Designing a nanobody against a putative pre-16S rRNA nuclease

The target is a putative pre-16S rRNA nuclease from Hahella chejuensis.

Target sequence: MATVVGFDFGLKRFGAAVGQSVSMTASPLKEIPAQDGIPRWEAIEALLEEWKPALVIVGEPLNMDGSVSEMALRARKFARRLHGRYNLRVEMADERLTSSEAKSMVRERYGQRDFGRFAVDSIAAVFIVESWLEAHADNLDAFLHPPRKQGKSNDIID

Starting nanobody: QVQLVESGGGLVQPGGSLRLSCVASGFTFSTFTMNWFRQAPGKEREFVAGVSSGLGLTYYADSVKGRFTVSRDDAKNTVYLQMNSLKPEDTGVYYCKRTKNRFDPALWGQGTQVTVSS

This is the structural model for those sequences.
């Protein structure tokens, strides 16, 4: 069993969620304040200290055609800083959502559960975590070890 | 057309080396995590190695750690598997896989045969 943390990257705030590898489910956490995509790192650090995740997942807001957007590049930069600061395995997850679609997901998937006080961004982070776990279920254990780089430092994004 | 094409398999003696390639076409390769799986006769398909998109981190099955190296070249839409110190237990068909995401299904190549035999 391993704890997984997910973030829905944003300019003003990040959604956050925590999940478990065995149950393949996640719960929303309090949002993280940010300024122009730079999070309040004290809040990030406190969350990581509390949950001690084996894996962190960051939503990557790709363009609808699947290409890398400017916001996706910023999300990757945040992911690199998590990896660099805390020596955590950090993986990107496809996040091509609209505000309308996020509301529909909340209503459809989580309407029976009381997430009531958590913002849509943290519920989006729940979706990011659960979707990532489903997509990687057949090799999930391989991600639960410390990260290894692709042989060279310039293989890191950007 | 969306496809993955593996190559580089063959017959090799124990202790030898092989390098597999998997060339992707028809999709934005750089945004997908790419995996290698293998299947020996009479056994289920098993994970071997993978390399994530975003940060380019690698991950391995315990049975191949220290012997195999996975890498990717996004400019060439190619993922590689360098296999060293090969053992008879490494024999099987090696498959390249693109992980699924929200809008795009998982995709498997047709496989390349690797045989490690004296």
């Amino acid at each position: 069993m391993a704890t997984v943390v997910g973030f829905d990257f944003g300019l003003k705030r990040f959604g956050a969620a925590v999940g478990q590898s065995v149950s393949m489910t996640a719960s929303p956490l309090k949002e993280i304040p940010a300024q122009d995509g730079i999070p309040r790192w004290e809040a990030i650090e406190a969350l990581l200290e509390e949950w001690k995740p084996a894996l962190v997942i960051v939503g990557e807001p790709l363009n609808m055609d699947g290409s890398v957007s400017e916001m996706a590049l910023r999300a990757r930069k945040f992911a690199r800083r998590l990896h660099g600061r805390y020596n955590l395995r950090v993986e990107m997850a496809d996040e091509r959502l609209t505000s309308s679609e996020a509301k529909s997901m909340v209503r459809e998937r989580y309407g029976q559960r009381d997430f009531g006080r958590f913002a849509v961004d943290s519920i989006a982070a729940v979706f990011i975590v659960e979707s990532w776990l489903e997509a990687h279920a057949d090799n999930l254990d391989a991600f639960l070890h410390p990260p290894r780089k692709q042989g060279k430092s310039n293989d890191i994004i950007d | 057309q969306v496809q993955l094409v593996e190559s580089g398999g063959g017959l090799v003696q124990p202790g030898g080396s092989l390098r597999l390639s998997c060339v992707a076409s028809g999709f934005t390769f750089s945004t997908f995590t790419m995996n290698w799986f293998r299947q020996a006769p009479g056994k289920e398909r098993e994970f071997v190695a993978g390399v994530s998109s975003g940060l380019g981190l690698t991950y391995y099955a315990d049975s191949v750690k220290g012997r195999f190296t996975v890498s990717r070249d996004d400019a060439k839409n190619t993922v590689y598997l360098q296999m060293n110190s090969l053992k008879p237990e490494d024999t099987g068909v090696y498959y390249c896989k693109r992980t699924k995401n929200r809008f795009d299904p998982a995709l498997w190549g047709q496989g390349t045969q690797v045989t490690v035999s004296s």

Both chains are numbered sequentially, without antibody-specific numbering. The site spans the target's strand around Glu91, the loop containing Arg96 and nearby helices. Nothing here is measured: all structures and effects on binding come from computation. Each variant mutates the nanobody and is compared with the incumbent, the best design so far.

Do Ser30→Ile in CDR1 and Phe103→Met in CDR3 reduce affinity for the target?

Prediction: Yes, affinity seems to decrease. Ile30 gains contact with target Val68, but residue 103 trades target Met64 and Arg96 for Leu97. The pose shifts, and binder Asn101 loses its hydrogen bond to Arg96. Either mutation could be responsible.

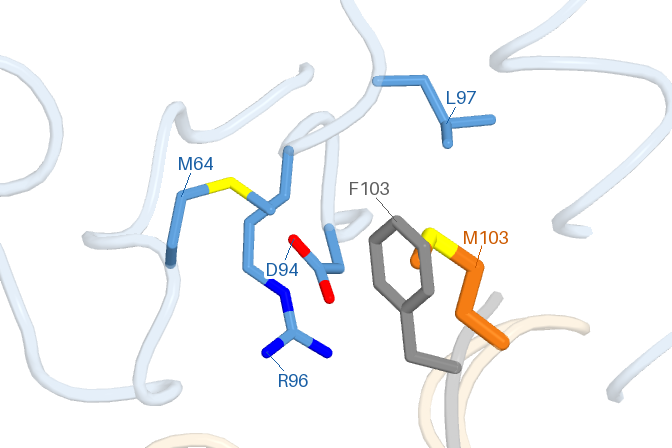
Phe103→Met near target Met64, Arg96 and Leu97, with the old side chain gray, the new one orange and target residues blue. The close-ups each come from a single predicted structure, whose polar contacts are dashed; the text follows the consensus of the predictions, so the two can differ.

How does affinity respond to Ser53→Arg and Thr58→Ile in CDR2?

Prediction: Modelled affinity falls. Arg53 forms a salt bridge with target Glu60 where serine had no steady contact. Ile58, however, loses threonine's backbone hydrogen bonds to target Arg89 and Arg148, which may outweigh that gain.

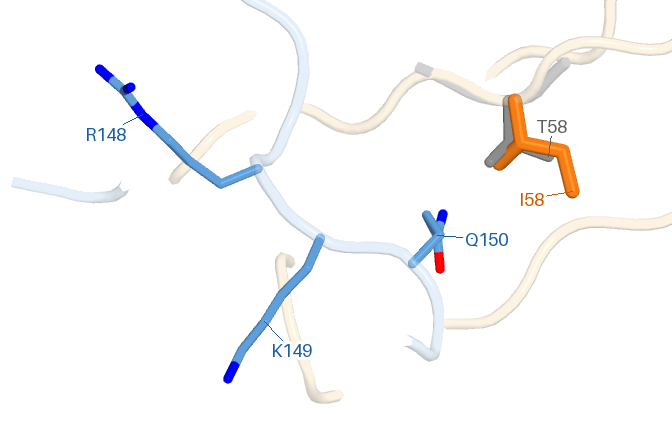
Thr58→Ile beside target Arg148, Lys149 and Gln150.

Should we expect Ser53→Tyr to leave binding intact, or change it?

Prediction: Change it, for the better. As the pose shifts, tyrosine lies against target Glu60, Met92, Ala93 and Asp94, hydrogen bonding to Glu60 and the Asp94 backbone. A large ring with a polar tip appears to suit a mixed surface that serine hardly reaches. This variant becomes the incumbent.

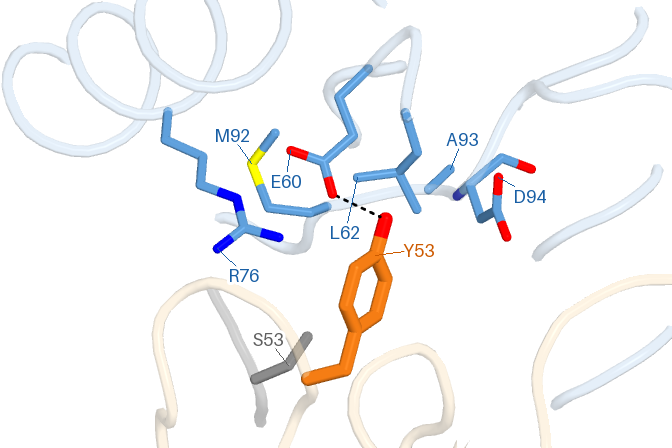
Ser53→Tyr among target Glu60, Met92, Ala93 and Asp94.

With Tyr59→Phe in CDR2 and Phe103→Trp, is the target held more firmly than by the incumbent?

Prediction: No, much less firmly. Trp103 keeps phenylalanine's contacts with target Ala102 and Phe127 and adds Met105 and Val106. Phe59 retains target Phe143 but loses Ala142. The extra hydrophobic contact evidently does not ensure a better design.

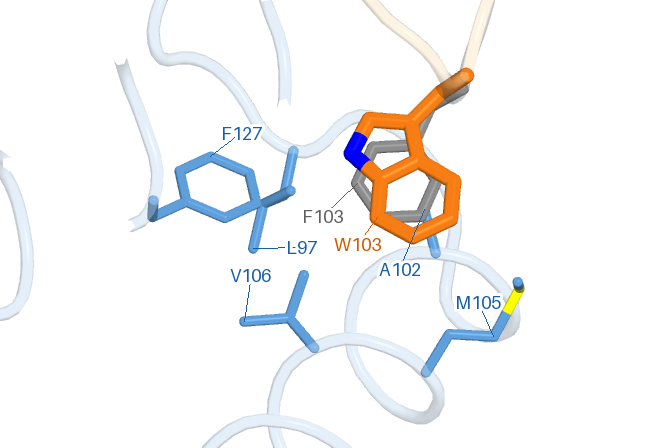
Phe103→Trp with target Ala102, Met105, Val106 and Phe127.

Do Tyr53→Thr and Leu55→Phe, both in CDR2, reduce affinity?

Prediction: Yes, it seems to drop sharply. Threonine only grazes target Met92, giving up tyrosine's hydrogen bonds and broad contact. Phe55 exchanges target Arg76 and Met92 for Ala79 and Ile157. Losing the tyrosine probably matters, though the two effects are not separated.

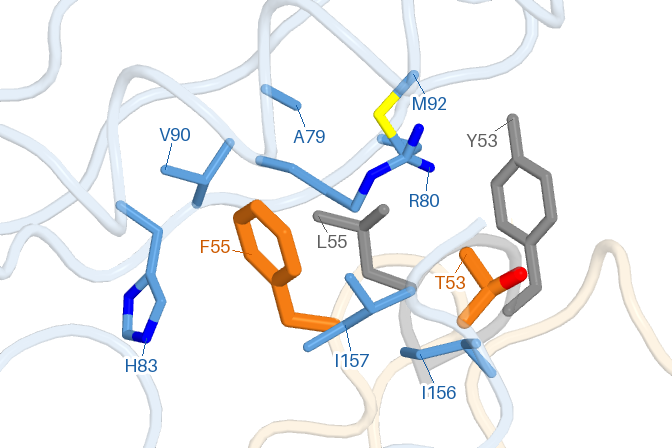
Leu55→Phe and Tyr53→Thr near target Ala79, Arg80, Val90 and Met92.

What happens to affinity with Thr28→Tyr in CDR1 and Thr58→Gln?

Prediction: Computed affinity falls. Tyr28 rests on the target's Asp65–Ser67 loop, which threonine only brushed. Gln58 loses the backbone hydrogen bond to target Arg89, so threonine may help position this stretch of CDR2.

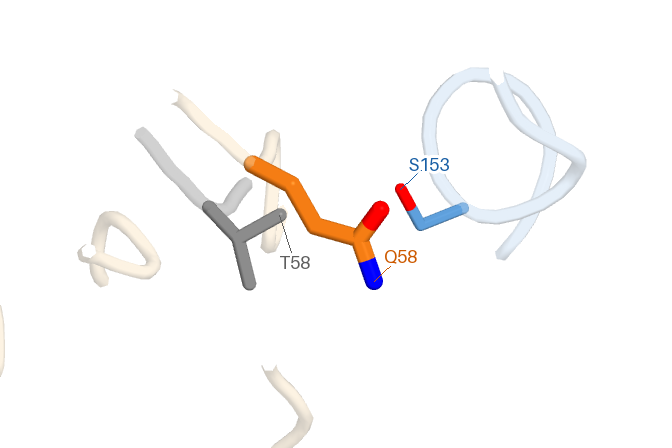
Thr58→Gln with target Ser153.

Does Phe103→Arg preserve binding, or alter it?

Prediction: It leaves binding about the same. Arginine gives up target Ala102 but keeps Phe127, forms salt bridges with Glu95 and Glu101, and hydrogen bonds to the Arg96 backbone. The cost of stripping water from these charges may offset the gains, as may binder Thr99's lost bond to target His136. The incumbent stays.

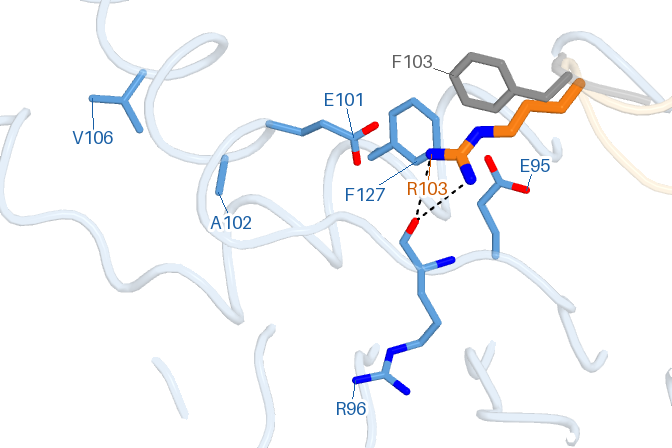
Phe103→Arg with target Glu95, Arg96, Glu101 and Phe127.

Does Tyr59→Phe alone give a firmer hold than the incumbent has?

Prediction: No, a far weaker one. Tyr59 lies against target Ala142 and Phe143, and without its hydroxyl no reliable pose emerges. This mutation could account for the earlier setback alongside Trp103. The incumbent shows no steady hydrogen bond from that hydroxyl, so the contacts leave the effect unexplained.

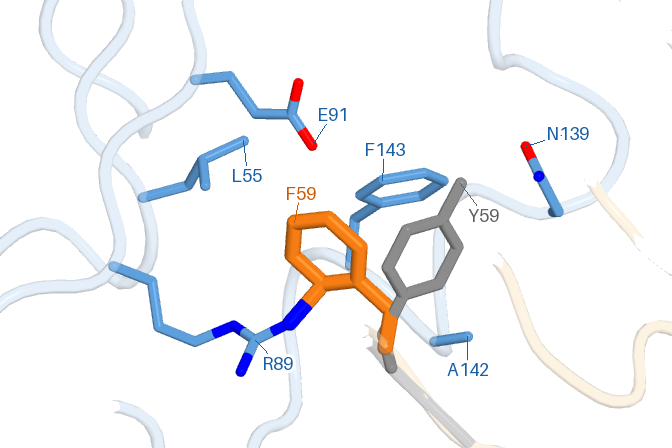
Tyr59→Phe near target Arg89, Glu91, Ala142 and Phe143.

Do Leu55→Met and Phe103→Gln lower affinity?

Prediction: Yes, it seems to decrease. Met55 gains target Ala79 but loses Arg76 and Val90, while Gln103 keeps Phe127 and swaps Ala102 for Leu97. Flexible methionine may fit less snugly than branched leucine, but glutamine could also contribute.

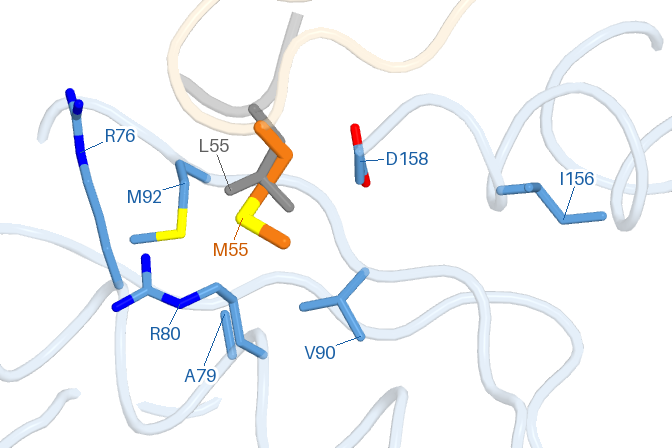
Leu55→Met beside target Arg76, Ala79, Arg80, Val90 and Met92.

How does affinity respond to Leu57→Ser in CDR2 and Arg102→Ile in CDR3?

Prediction: Modelled affinity rises. Ser57 leaves target Ile156 and only skims Arg89–Glu91. Ile102 gives up a salt bridge with target Glu134, but removes a positive charge near Arg109 and gains contact with Met105. Less repulsion and a nonpolar fit may help, although neither mutation is isolated. Both enter the new incumbent.

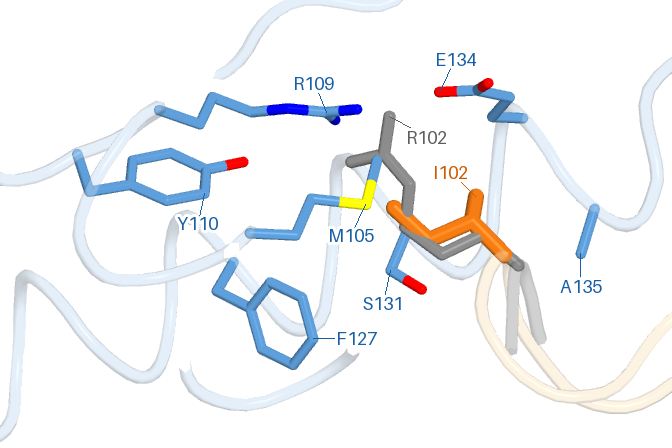
Arg102→Ile among target Met105, Arg109, Ser131 and Glu134.

Should we expect Thr28→Asn and Leu55→Asp to leave binding intact?

Prediction: No, they change it greatly for the worse, and no dependable pose is found. Thr28 had only a marginal contact, whereas Leu55 sat against target Arg76, Val90 and Met92. Placing a carboxylate on this largely nonpolar patch is the likelier problem.

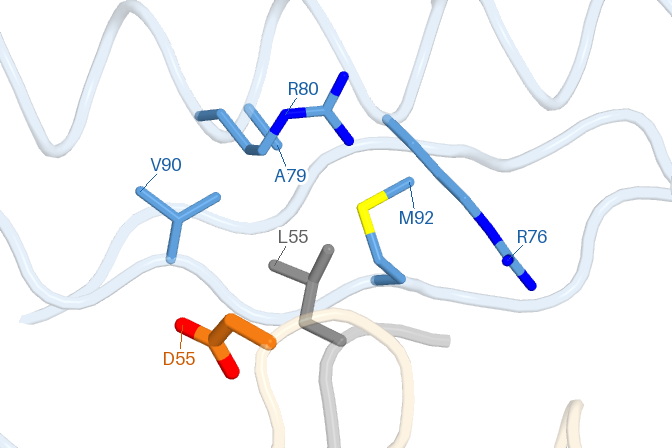
Leu55→Asp near target Arg76, Val90 and Met92.

Does Gly54→Arg in CDR2 leave the target more firmly bound?

Prediction: No, far less firmly, with no credible pose. Glycine lies between binder Tyr53 and Leu55, just touching target Arg76 and Met92. Arginine may crowd this spot, repel Arg76 or strain a turn that needs glycine.

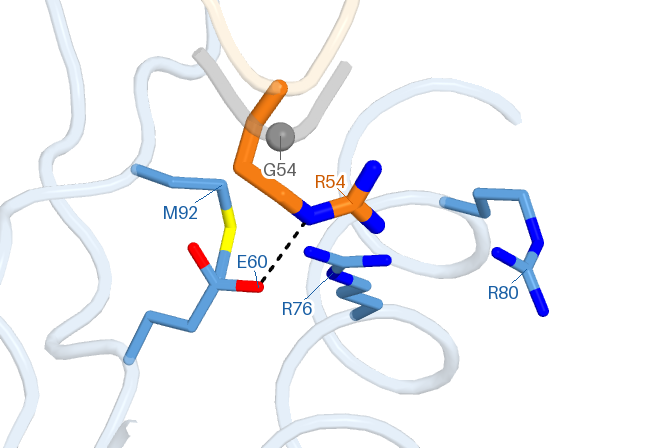
Gly54→Arg with target Glu60, Arg76, Arg80 and Met92.

Do Tyr53→Ser and Ile102→Arg reduce affinity?

Prediction: Yes, it seems to fall steeply. Arg102 regains its salt bridge with target Glu134 and loses Met105, while Ser53 keeps none of tyrosine's contacts. Both mutations restore starting residues, and the result agrees with the earlier gain from Tyr53 alone.

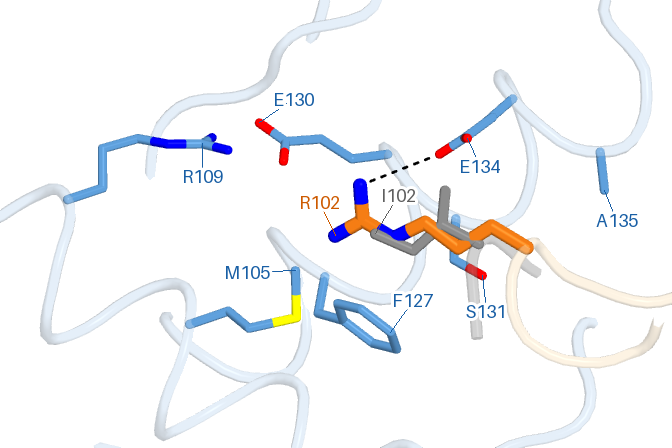
Ile102→Arg beside target Met105, Arg109, Ser131 and Glu134.

What happens to affinity with Leu55→Met and, in CDR3, Asn101→Ser?

Prediction: Computed affinity falls. Ser101 hydrogen bonds to target Asp94, which asparagine scarcely reached, and Met55 trades target Arg76 for Ala79 and Arg80. The pose shifts and binder Tyr53 loses its packing against Ala93 and Asp94, perhaps costing more than the new bond provides.

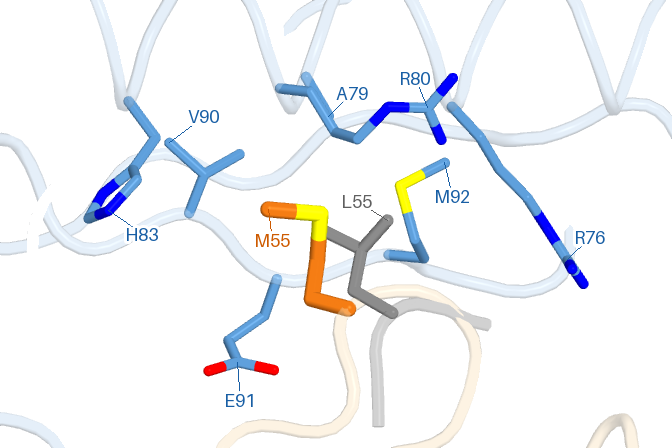
Leu55→Met among target Arg76, Ala79, Arg80, Val90 and Met92.

Does Lys100→Ser in CDR3 preserve binding, or alter it?

Prediction: It leaves binding essentially intact. Lysine pairs with target Asp94 but also sits near the positive Arg96, whereas serine merely brushes Ala135. Losing an attraction and a repulsion together may roughly cancel. The incumbent keeps Lys100.

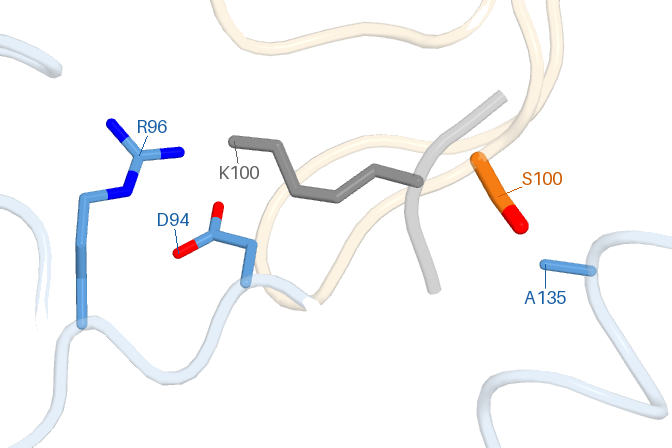
Lys100→Ser near target Asp94, Arg96 and Ala135.

With Phe103→Arg and Pro105→Gly in CDR3, is the target held more firmly than by the incumbent?

Prediction: Yes, more firmly. Residue 103 leaves the hydrophobic patch around target Phe127, forming a salt bridge with Glu101 and a hydrogen bond to the Arg96 backbone. Residue 105 has no steady target contact before or after. Arg103 alone was neutral in an earlier incumbent, so glycine's flexibility, or the intervening mutations, may let the loop settle better. Both mutations are kept.

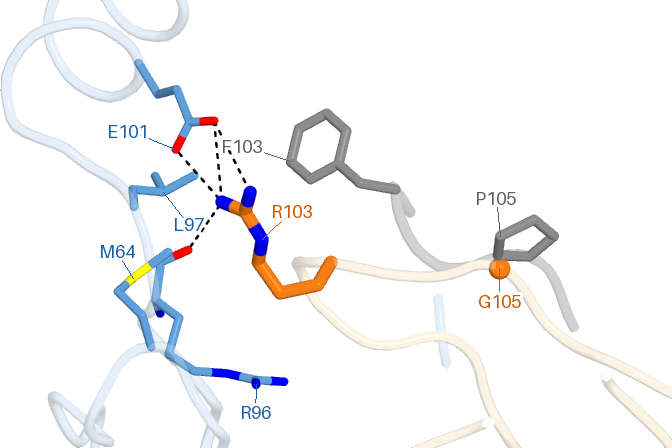
Phe103→Arg and Pro105→Gly, with the old binder laid onto the new pose, near target Met64, Arg96, Leu97 and Glu101.

This variant is the best overall, carrying Ser53→Tyr, Leu57→Ser, Arg102→Ile, Phe103→Arg and Pro105→Gly. It is predicted to bind far better than the starting nanobody, with a confidently modelled interface.

Final nanobody: QVQLVESGGGLVQPGGSLRLSCVASGFTFSTFTMNWFRQAPGKEREFVAGVSYGLGSTYYADSVKGRFTVSRDDAKNTVYLQMNSLKPEDTGVYYCKRTKNIRDGALWGQGTQVTVSS

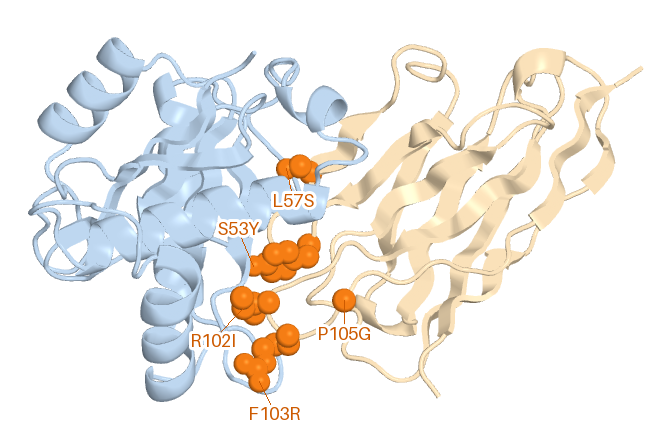
The final complex, with the target pale blue, the binder pale orange and side chains that differ from the start as orange spheres.

The predictions favor a CDR2 with Tyr53 spanning target Glu60 and Met92–Asp94, glycine at 54, leucine at 55 against target Arg76 and Met92, and tyrosine at 59 against target Ala142 and Phe143. The evidence is most direct at 53, 54 and 59, where single mutations were made. Binder Ser52 also bonds to target Glu91, while framework Phe37 and Phe47 meet target Asp138 and Asn139, although these positions were never varied.

In CDR3, the predictions favor nonpolar Ile102, which ends up against target Leu97 and Phe127, and positive Arg103 facing target Glu101, in combination with Ser57 and Gly105. Binder Lys97 keeps its salt bridge with target Asp138, while Lys100 appears replaceable. The predictions argue against small residues at 53, arginine at 54 and removing the hydroxyl at 59. Less certainly, since those mutations came in pairs, they also argue against replacing Leu55, especially with an acid, or Thr58.